A binder for this site on a Bacillota phosphocarrier protein faced a mixed chemical problem. The largely helical surface set oily isoleucine, valine and methionine side chains beside glycines and positively charged arginine and lysine. Covering it meant burying hydrocarbon without leaving nearby polar groups short of partners.

Target sequence: MKEEVFKVALETGLHARPAGILVKAAGAFKSRIELSAHGRTAPAKSIVGIMGLGAEKGDEVTVKAEGPDEEQAVKAMGAYLTGEKQ

Starting nanobody sequence: EVQLVESGGGLVQAGDSLRLSCTASGRTSSNAFEAWFRQAPGKEREFVSVISLEDGVSDYADSVRGRFSISADSAKNTVYLQMNSLKPEDTAVYYCAVHENVRGGYLNFEEQYDHWGQGTQVTVSS

This is the structural model for those sequences.
């Protein structure tokens, strides 16, 4: 199990377009990935859940992954949250 | 303004399949979400499924997961709901709706949706 906290650097927050990109990217991993913010937790592969987190720029998002590619999964999610990937 | 028209409803038997269509006229945002909701007689409207128009990412209510499939044809401005293994409990008026807000929100809450179709009746007999 791998867990890390990232600060959202996306100017508009984790909204429709960035959320869709993140959810699609999460689908490439075999690990079970969860994101948490504002006391809510959602599967990274659930667009309903991710949009419901309401994560804005400057918010902290916890990424937790468990599985054969858990380290790569956490790193990839963090890259999207911090704006390193688009 | 976006106008949504559902079609494909009807009367079918339990175990049958049915495909609903929702065609949008007018321009929607490329990052909008389209969803299906349904309302059975005497019940509140409930979320069925949603798809991102930009990247095709989808999600479902637990009651239909594995039986229903949502897809989009952007060339036709149409979203489809393929309903397989239908049950009498699926009997309802099905509505399509569009969420054009680019900010986060609960996509399974009907309050998030800006535009609604008029609905199409699906009746599943035993």
């Amino acid at each position: 199990m791998k867990e890390e906290v990232f600060k959202v650097a996306l100017e508009t927050g984790l909204h429709a377009r960035p959320a869709g990109i993140l959810v699609k990217a999460a689908g490439a991993f075999k690990s079970r990935i969860e994101l948490s913010a504002h006391g809510r937790t959602a599967p990274a592969k659930s667009i309903v859940g991710i949009m419901g987190l309401g994560a804005e720029k400057g918010d902290e998002v916890t990424v937790k992954a468990e599985g054969p590619d858990e380290e790569q999964a956490v790193k990839a999610m963090g890259a999207y949250l911090t704006g390193e990937k688009q | 303004e976006v106008q949504l028209v559902e079609s494909g409803g009807g009367l079918v038997q339990a175990g049958d399949s049915l495909r609903l269509s929702c065609t949008a006229s007018g321009r929607t945002s490329s990052n909008a979400f389209e969803a299906w909701f349904r309302q059975a007689p005497g019940k509140e409207r409930e979320f069925v499924s949603v798809i991102s128009l930009e990247d095709g990412v989808s999600d479902y209510a637990d009651s239909v997961r594995g039986r229903f499939s949502i897809s989009a044809d952007s060339a036709k401005n149409t979203v489809y709901l393929q309903m397989n293994s239908l049950k009498p409990e699926d009997t309802a008026v099905y509505y399509c709706a569009v969420h054009e807000n680019v900010r986060g929100g609960y996509l399974n809450f009907e309050e998030q949706y800006d535009h609604w179709g008029q609905g199409t009746q699906v009746t599943v007999s035993s």

All structures and binding outcomes described here were computed, and none was measured. Numbering runs sequentially along each chain and follows no antibody scheme. Every swap was made in the nanobody, mostly in its binding loops (CDR1, CDR2 and CDR3), and each trial was built on and compared with the best design so far.

Trial 1 combined Asn31→Asp in CDR1 with Asp55→Glu and Val57→Phe in CDR2. Asn31 had grazed target Ala16 and Arg17, Asp55 had rested on target Gly20, and Val57 had lain against target Val23, Lys24 and Ile47. The variant was predicted to bind more weakly and was dropped. The model could not place it reliably, so no swap could be singled out.

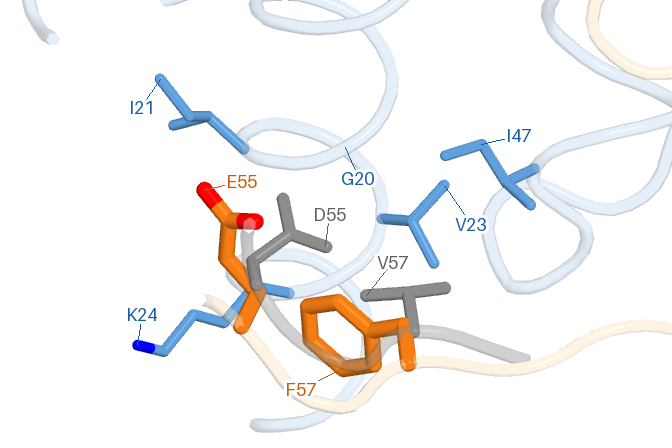
Val57→Phe and Asp55→Glu near target Gly20, Ile21, Val23, Lys24 and Ile47, with old side chains gray, new ones orange and target residues blue. In every panel, a dashed line is a polar contact in that particular model; the discussion ignores those that don't recur across predictions.

Trial 2 made Tyr106→Arg, Glu111→Arg and Gln112→Tyr in CDR3. Tyr106 had hydrogen-bonded to target Arg40 and leaned on it and Gly52, while the other two had no lasting contact. By the model, the variant was more likely to bind, and all three swaps were kept. The contacts did not explain this: Arg106 put a positive charge near target Arg40, which would normally repel it, and Arg111 and Tyr112 stayed off the target.

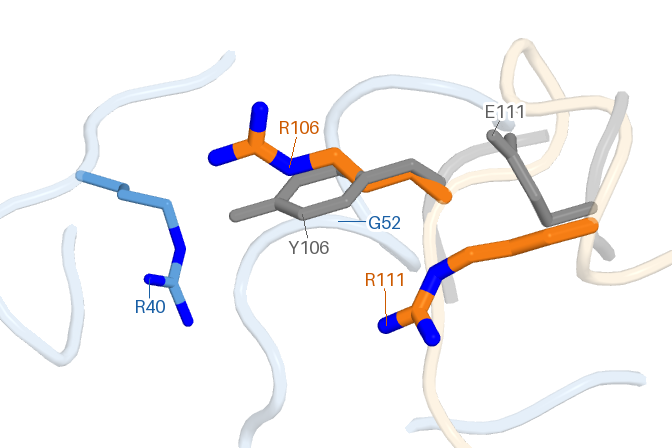
Tyr106→Arg and Glu111→Arg, shown with target Arg40 and Gly52.

Trial 3 introduced Glu34→Met in CDR1, Val57→Phe in CDR2 and Gly105→Ala in CDR3. Glu34 had made no consistent contact, Val57 had covered target Gly20, Val23, Lys24 and Ile47, and Gly105 had brushed target Met51 and Gly52. The set was expected to reduce affinity sharply and was discarded. No dependable complex emerged to separate their effects.

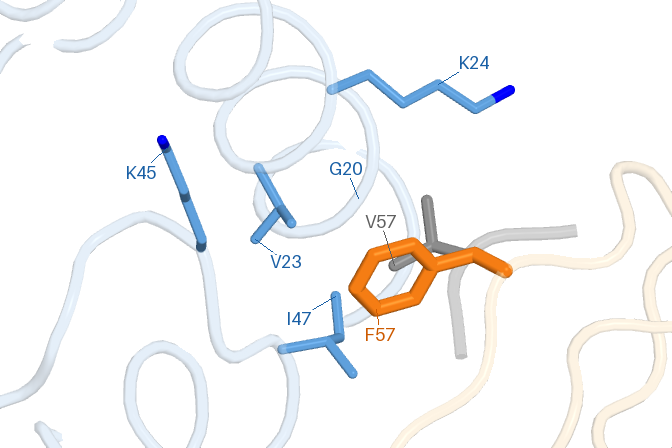
Val57→Phe beside target Gly20, Val23, Lys24, Lys45 and Ile47.

Trial 4 tested Val57→Phe alone, replacing the valine that met target Gly20, Val23, Lys24 and Ile47. Predicted binding was much weaker, and valine stayed. The variant's position on the target was uncertain, but the likely reason was shape, since a phenyl ring needs considerably more room against a helix than a compact valine.

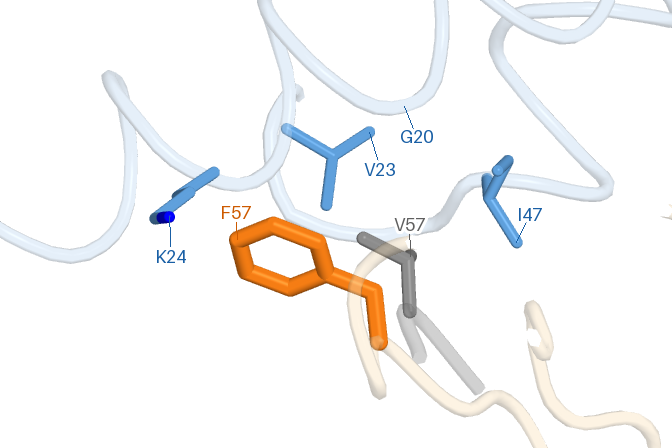
Val57→Phe with target Gly20, Val23, Lys24 and Ile47.

Trial 5 joined Val57→Tyr and Asp59→Gln in CDR2 with Leu107→Val in CDR3. Val57 had occupied the same patch, and Leu107 had rested against target Ile47, Val48 and Met51. Asp59 had lain along target Ser46, Ile47 and Val48, hydrogen-bonding to Ser46 and the Val48 backbone. The model rated this variant far less likely to bind, and it was rejected. It had no trustworthy placement, and any of these disturbed contacts could have been responsible.

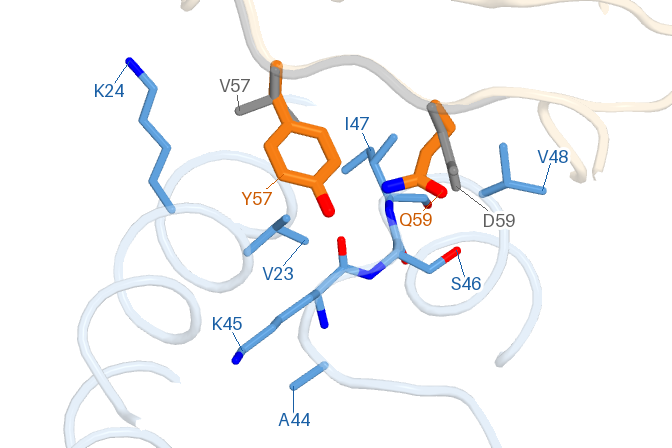
Val57→Tyr and Asp59→Gln, with the variant laid onto the earlier design's pose, near target Val23, Lys24, Ser46, Ile47 and Val48.

Trial 6 made only Asp59→Ser, at the residue hydrogen-bonded to target Ser46 and the backbone of Val48. The swap was expected to hurt greatly and was not kept. No reliable complex was obtained. A carboxylate suits the free backbone NH groups at the start of a helix, and the shorter, neutral serine probably could not reproduce that arrangement.

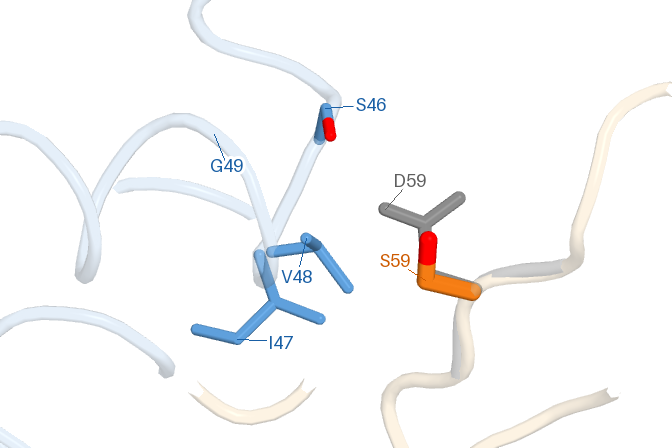
Asp59→Ser, with the variant laid onto the earlier design's pose, beside target Ser46, Ile47, Val48 and Gly49.

Trial 7 paired Asn31→Asp in CDR1 with Ser52→His and Leu53→Trp in CDR2. Asn31 had hydrogen-bonded to target Arg17, whereas Ser52 and Leu53 had no regular partner. The variant was predicted to bind more tightly and became the best design so far. Asp31 and His52 each lightly touched target Ala16 and Arg17, and Trp53 made no lasting contact. Added negative charge near the arginine may have helped, but these faint contacts credited no single swap.

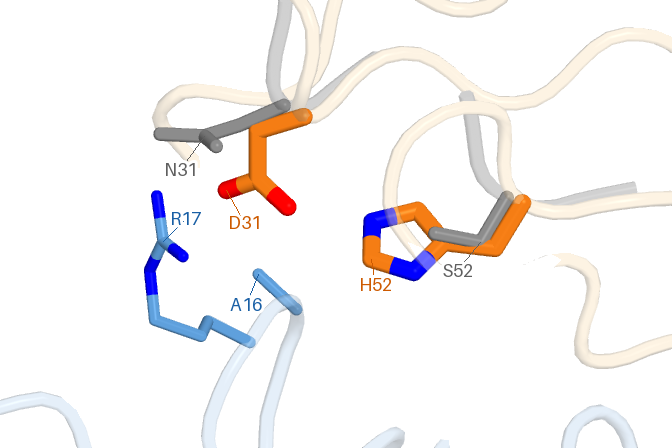
Asn31→Asp and Ser52→His near target Ala16 and Arg17.

Trial 8 applied Val57→Phe to this updated design, in which the valine contacted target Val23, Lys24 and Ile47. A large reduction in affinity was expected, and the swap was set aside. Phe57 met target Gly20 and Ile47 but no longer Val23 or Lys24, while binder Asp55 gained a salt bridge to target Arg17. The ring apparently shifted the loop's fit, at a cost the new bridge did not repay.

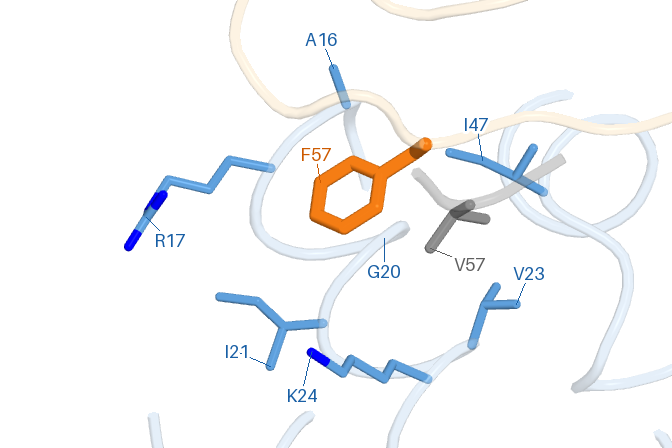
Val57→Phe among target Arg17, Gly20, Val23, Lys24 and Ile47.

Trial 9 combined Val57→Phe with Arg103→Lys and Gly105→Ala in CDR3. Val57 had touched target Val23, Lys24 and Ile47, Arg103 had no stable contact, and Gly105 had skimmed target Met51. By the model, binding was much less likely, so none was retained. The complex was poorly defined. Phe57 had been damaging enough alone that little could be learned about the CDR3 swaps.

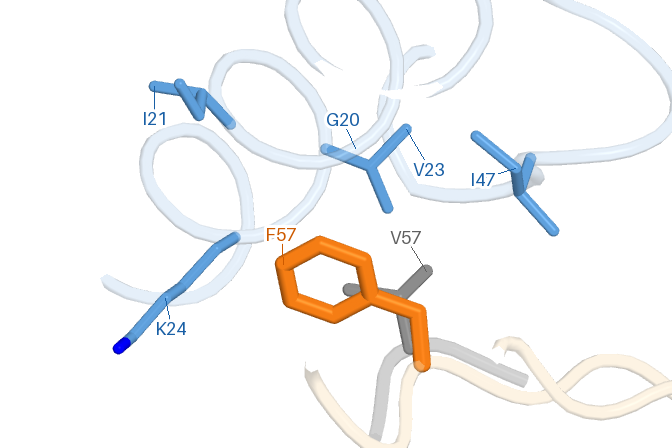
Val57→Phe next to target Gly20, Ile21, Val23, Lys24 and Ile47.

Trial 10 placed aromatic residues through Asp59→Tyr in CDR2 and Asn101→Phe and Gly105→Trp in CDR3. Asp59 had bonded to target Ser46 and the Val48 backbone, Asn101 had no persistent contact, and Gly105 had just reached target Met51. The variant was predicted to bind far more weakly and was dropped. It could not be positioned with confidence. Loss of the carboxylate was a plausible cause, although the added bulk could also have contributed.

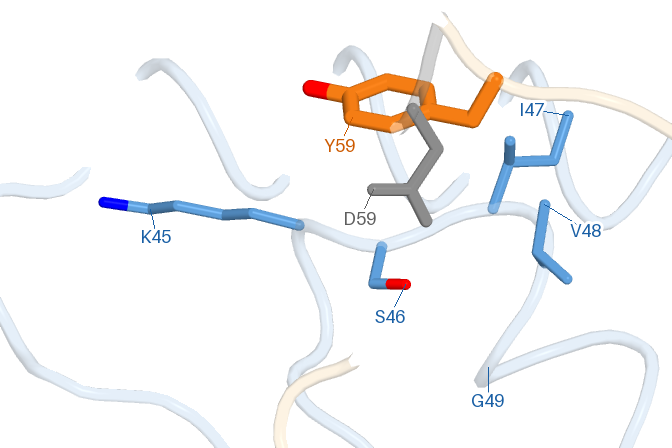
Asp59→Tyr near target Lys45, Ser46, Ile47, Val48 and Gly49.

Trial 11 made Asp55→Glu alone in CDR2, where the aspartate's backbone had hydrogen-bonded to target Lys24. The swap was expected to enhance affinity and was carried forward. Glu55 kept that bond, added a salt bridge to Lys24 and lay against target Arg17, Gly20 and Ile21. The extra methylene probably let the charge reach the lysine while covering more of the helix. Its benefit here suggested that it had not caused the setback in trial 1.

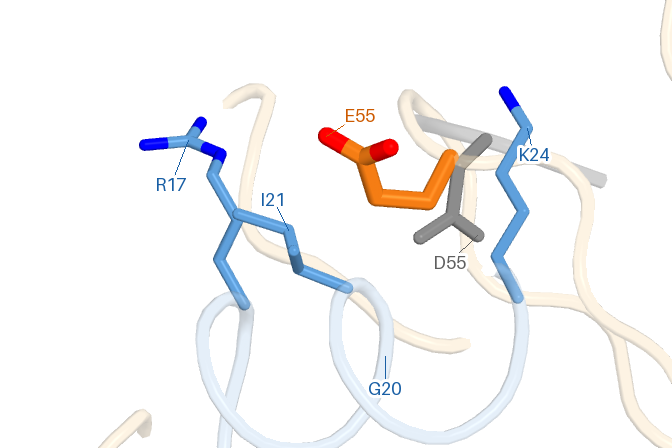
Asp55→Glu with target Arg17, Gly20, Ile21 and Lys24.

Trial 12 tested Ser29→Leu in CDR1, at a position with no sustained target contact. Tighter binding was predicted, and the leucine was adopted. Leu29 also stayed off the target, although binder Val102 in CDR3 now settled against target Ala16. Any effect was presumably indirect, perhaps through loop shape, and the contacts did not establish a cause.

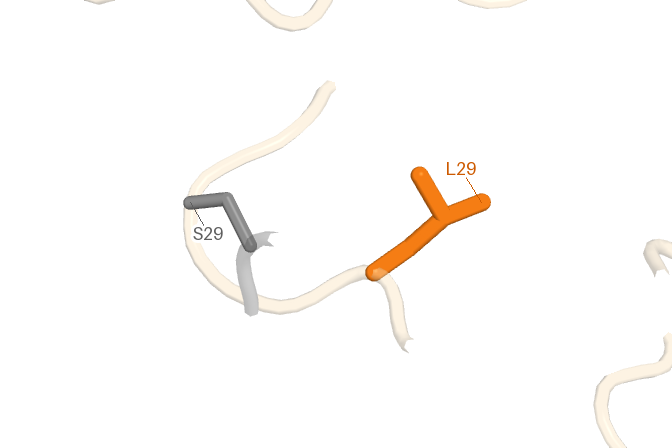
Ser29→Leu, with no target residue close enough to be drawn.

Trial 13 made Glu54→Ile and Val57→Phe in CDR2 and Val102→Pro in CDR3. Glu54 had formed a salt bridge with target Arg17, Val57 had contacted target Gly20, Val23 and Ile47, and Val102 had met target Ala16. Together the swaps were expected to hurt badly, and they were rejected. Ile54 had no steady partner, Phe57 retained only Gly20, and Pro102 merely grazed Ala16. Binder Glu55 gained a bridge to Arg17, but binder Asp31 lost its hold on that residue and binder Phe33 left Ala16. The damage appeared to be spread across the interface.

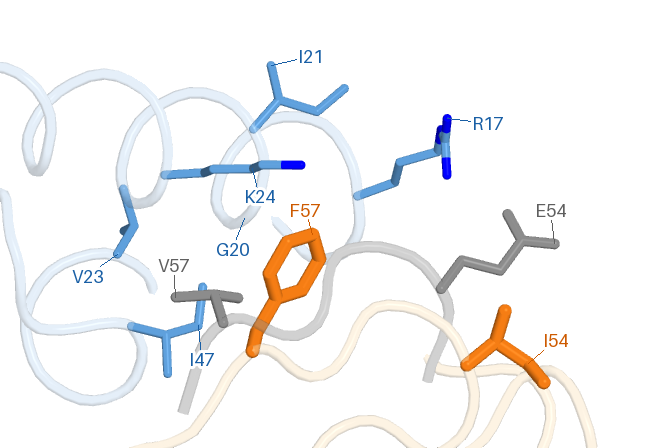
Val57→Phe and Glu54→Ile near target Arg17, Gly20, Val23, Lys24 and Ile47.

Trial 14 combined Asp31→Glu in CDR1 with Val102→Ala and Leu107→Phe in CDR3. Asp31 had lain against target Arg17 and hydrogen-bonded to its backbone, Val102 had touched target Ala16, and Leu107 had covered target Ile47, Val48 and Met51. The variant was much less likely to bind, by the model, and was not kept. No credible placement was found. Each swap resized a contacting side chain, so the fault could not be localized.

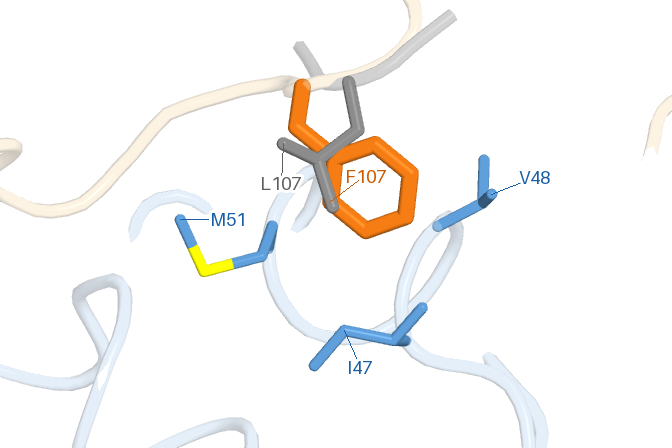
Leu107→Phe beside target Ile47, Val48 and Met51.

Trial 15 made Asp31→Gln alone, replacing the residue that contacted target Arg17 and its backbone. This was expected to reduce affinity, and aspartate remained. Gln31 made no lasting contact. Binder His52 and Glu55 moved from target Arg17 toward Gly20, and Glu55 lost its salt bridge to target Lys24, although binder Val57 now touched that lysine. The short, charged aspartate had probably helped hold the neighboring loop in register.

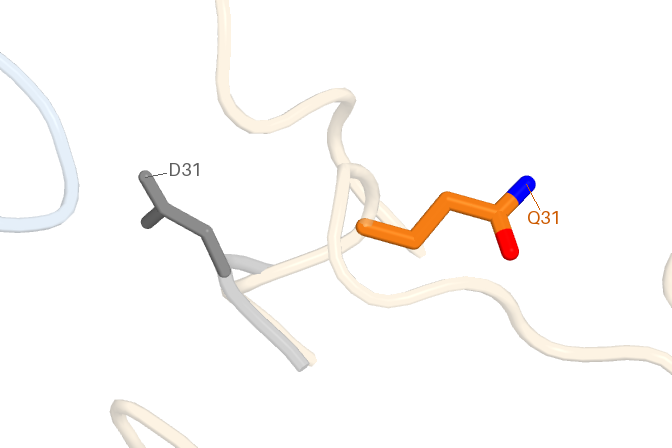
Asp31→Gln, with the old binder laid onto the new pose and no target residue close enough to be drawn.

Trial 16 tested Val50→Asp in CDR2, where valine had lightly contacted target Ile47 and Val48. Predicted binding weakened greatly, and the swap was discarded. The model gave no reliable complex. A carboxylate beside these oily residues would likely have shed water without finding a partner.

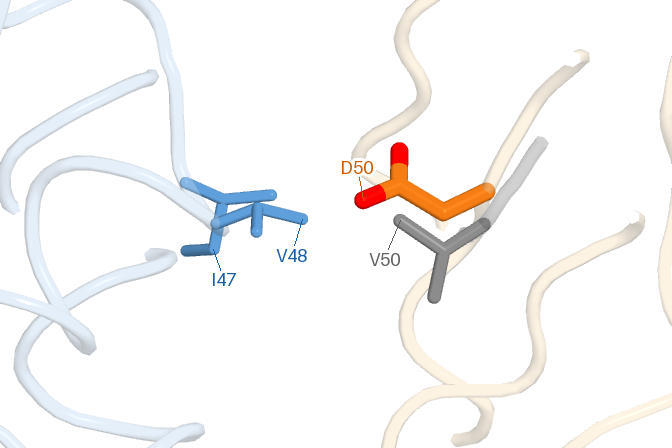
Val50→Asp near target Ile47 and Val48.

Trial 17 made Val102→Ile, Gly104→Phe and Arg106→Lys in CDR3. Val102 had rested on target Ala16, while Gly104 and Arg106 had brushed target His15 and Gly52, respectively. The variant was predicted to bind more weakly and was not carried forward. Phe104 settled against target His15 and Gly54, and binder Glu55 gained target Gly20, but Ile102 lost Ala16 and Lys106 still only skimmed Gly52. The added contacts apparently did not offset the lost one or a change in loop shape.

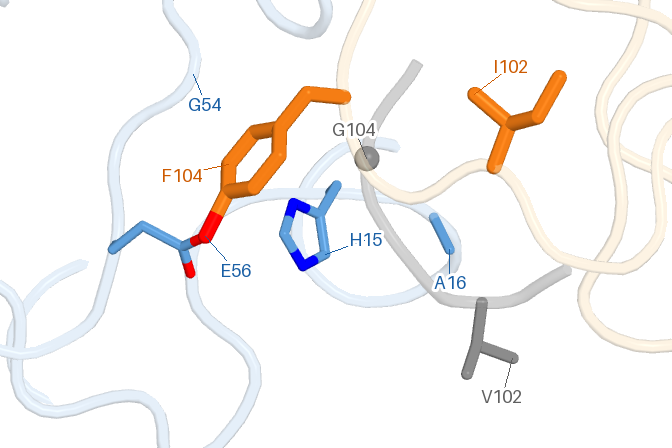
Gly104→Phe and Val102→Ile with target His15, Ala16, Gly54 and Glu56.

Trial 18 made Val57→Thr, exchanging a methyl for a hydroxyl on the residue that contacted target Gly20, Val23 and Ile47. The swap was expected to reduce affinity severely, and valine was retained. Thr57 kept those neighbors and added a hydrogen bond to the Gly20 backbone, while binder Glu55 lost contact with target Arg17. Because threonine is close to valine in size, this patch seemed to need nonpolar character as well as compactness.

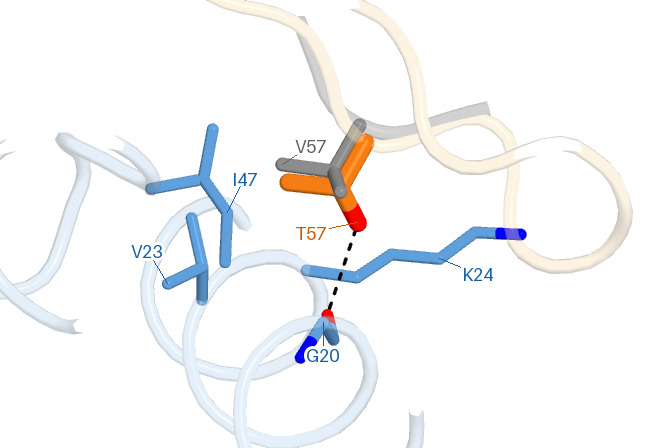
Val57→Thr against target Gly20, Val23, Lys24 and Ile47.

The best design overall was the one from trial 12, carrying Ser29→Leu, Asn31→Asp, Ser52→His, Leu53→Trp, Asp55→Glu, Tyr106→Arg, Glu111→Arg and Gln112→Tyr. It was predicted to bind far more tightly than the starting nanobody, with a confidently modelled interface.

Final sequence: EVQLVESGGGLVQAGDSLRLSCTASGRTLSDAFEAWFRQAPGKEREFVSVIHWEEGVSDYADSVRGRFSISADSAKNTVYLQMNSLKPEDTAVYYCAVHENVRGGRLNFERYYDHWGQGTQVTVSS

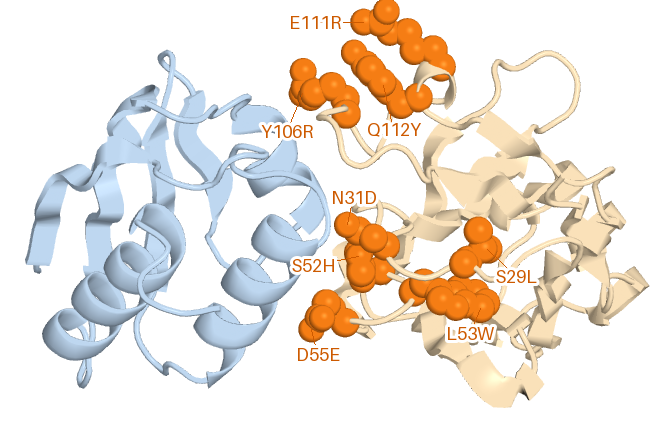
The whole final complex, with the target pale blue, the binder pale orange and side chains that differ from the start as orange spheres.

The predictions favored a closely fitted nonpolar center. Binder Val57 covered target Gly20, Val23 and Ile47, and it needed to be both small and hydrophobic. Binder Phe33 and Leu107 shared target Ile47 and Met51, binder Phe47, Leu107 and Asn108 surrounded target Val48, and binder Phe33 and Val102 met target Ala16, although none of these was varied alone.

Around that center, the predictions favored acidic side chains of the proper length: binder Asp59 at target Ser46 and the Ile47 and Val48 backbone, Asp31 and Glu54 at target Arg17 with His52 alongside, and Glu55 reaching target Lys24. They disfavored an aromatic ring or hydroxyl at binder position 57, a negative charge at 50, and the loss of aspartate at 59 or, once installed, at 31. A new hydrogen bond or salt bridge did not improve predicted binding when it came at the expense of the central fit.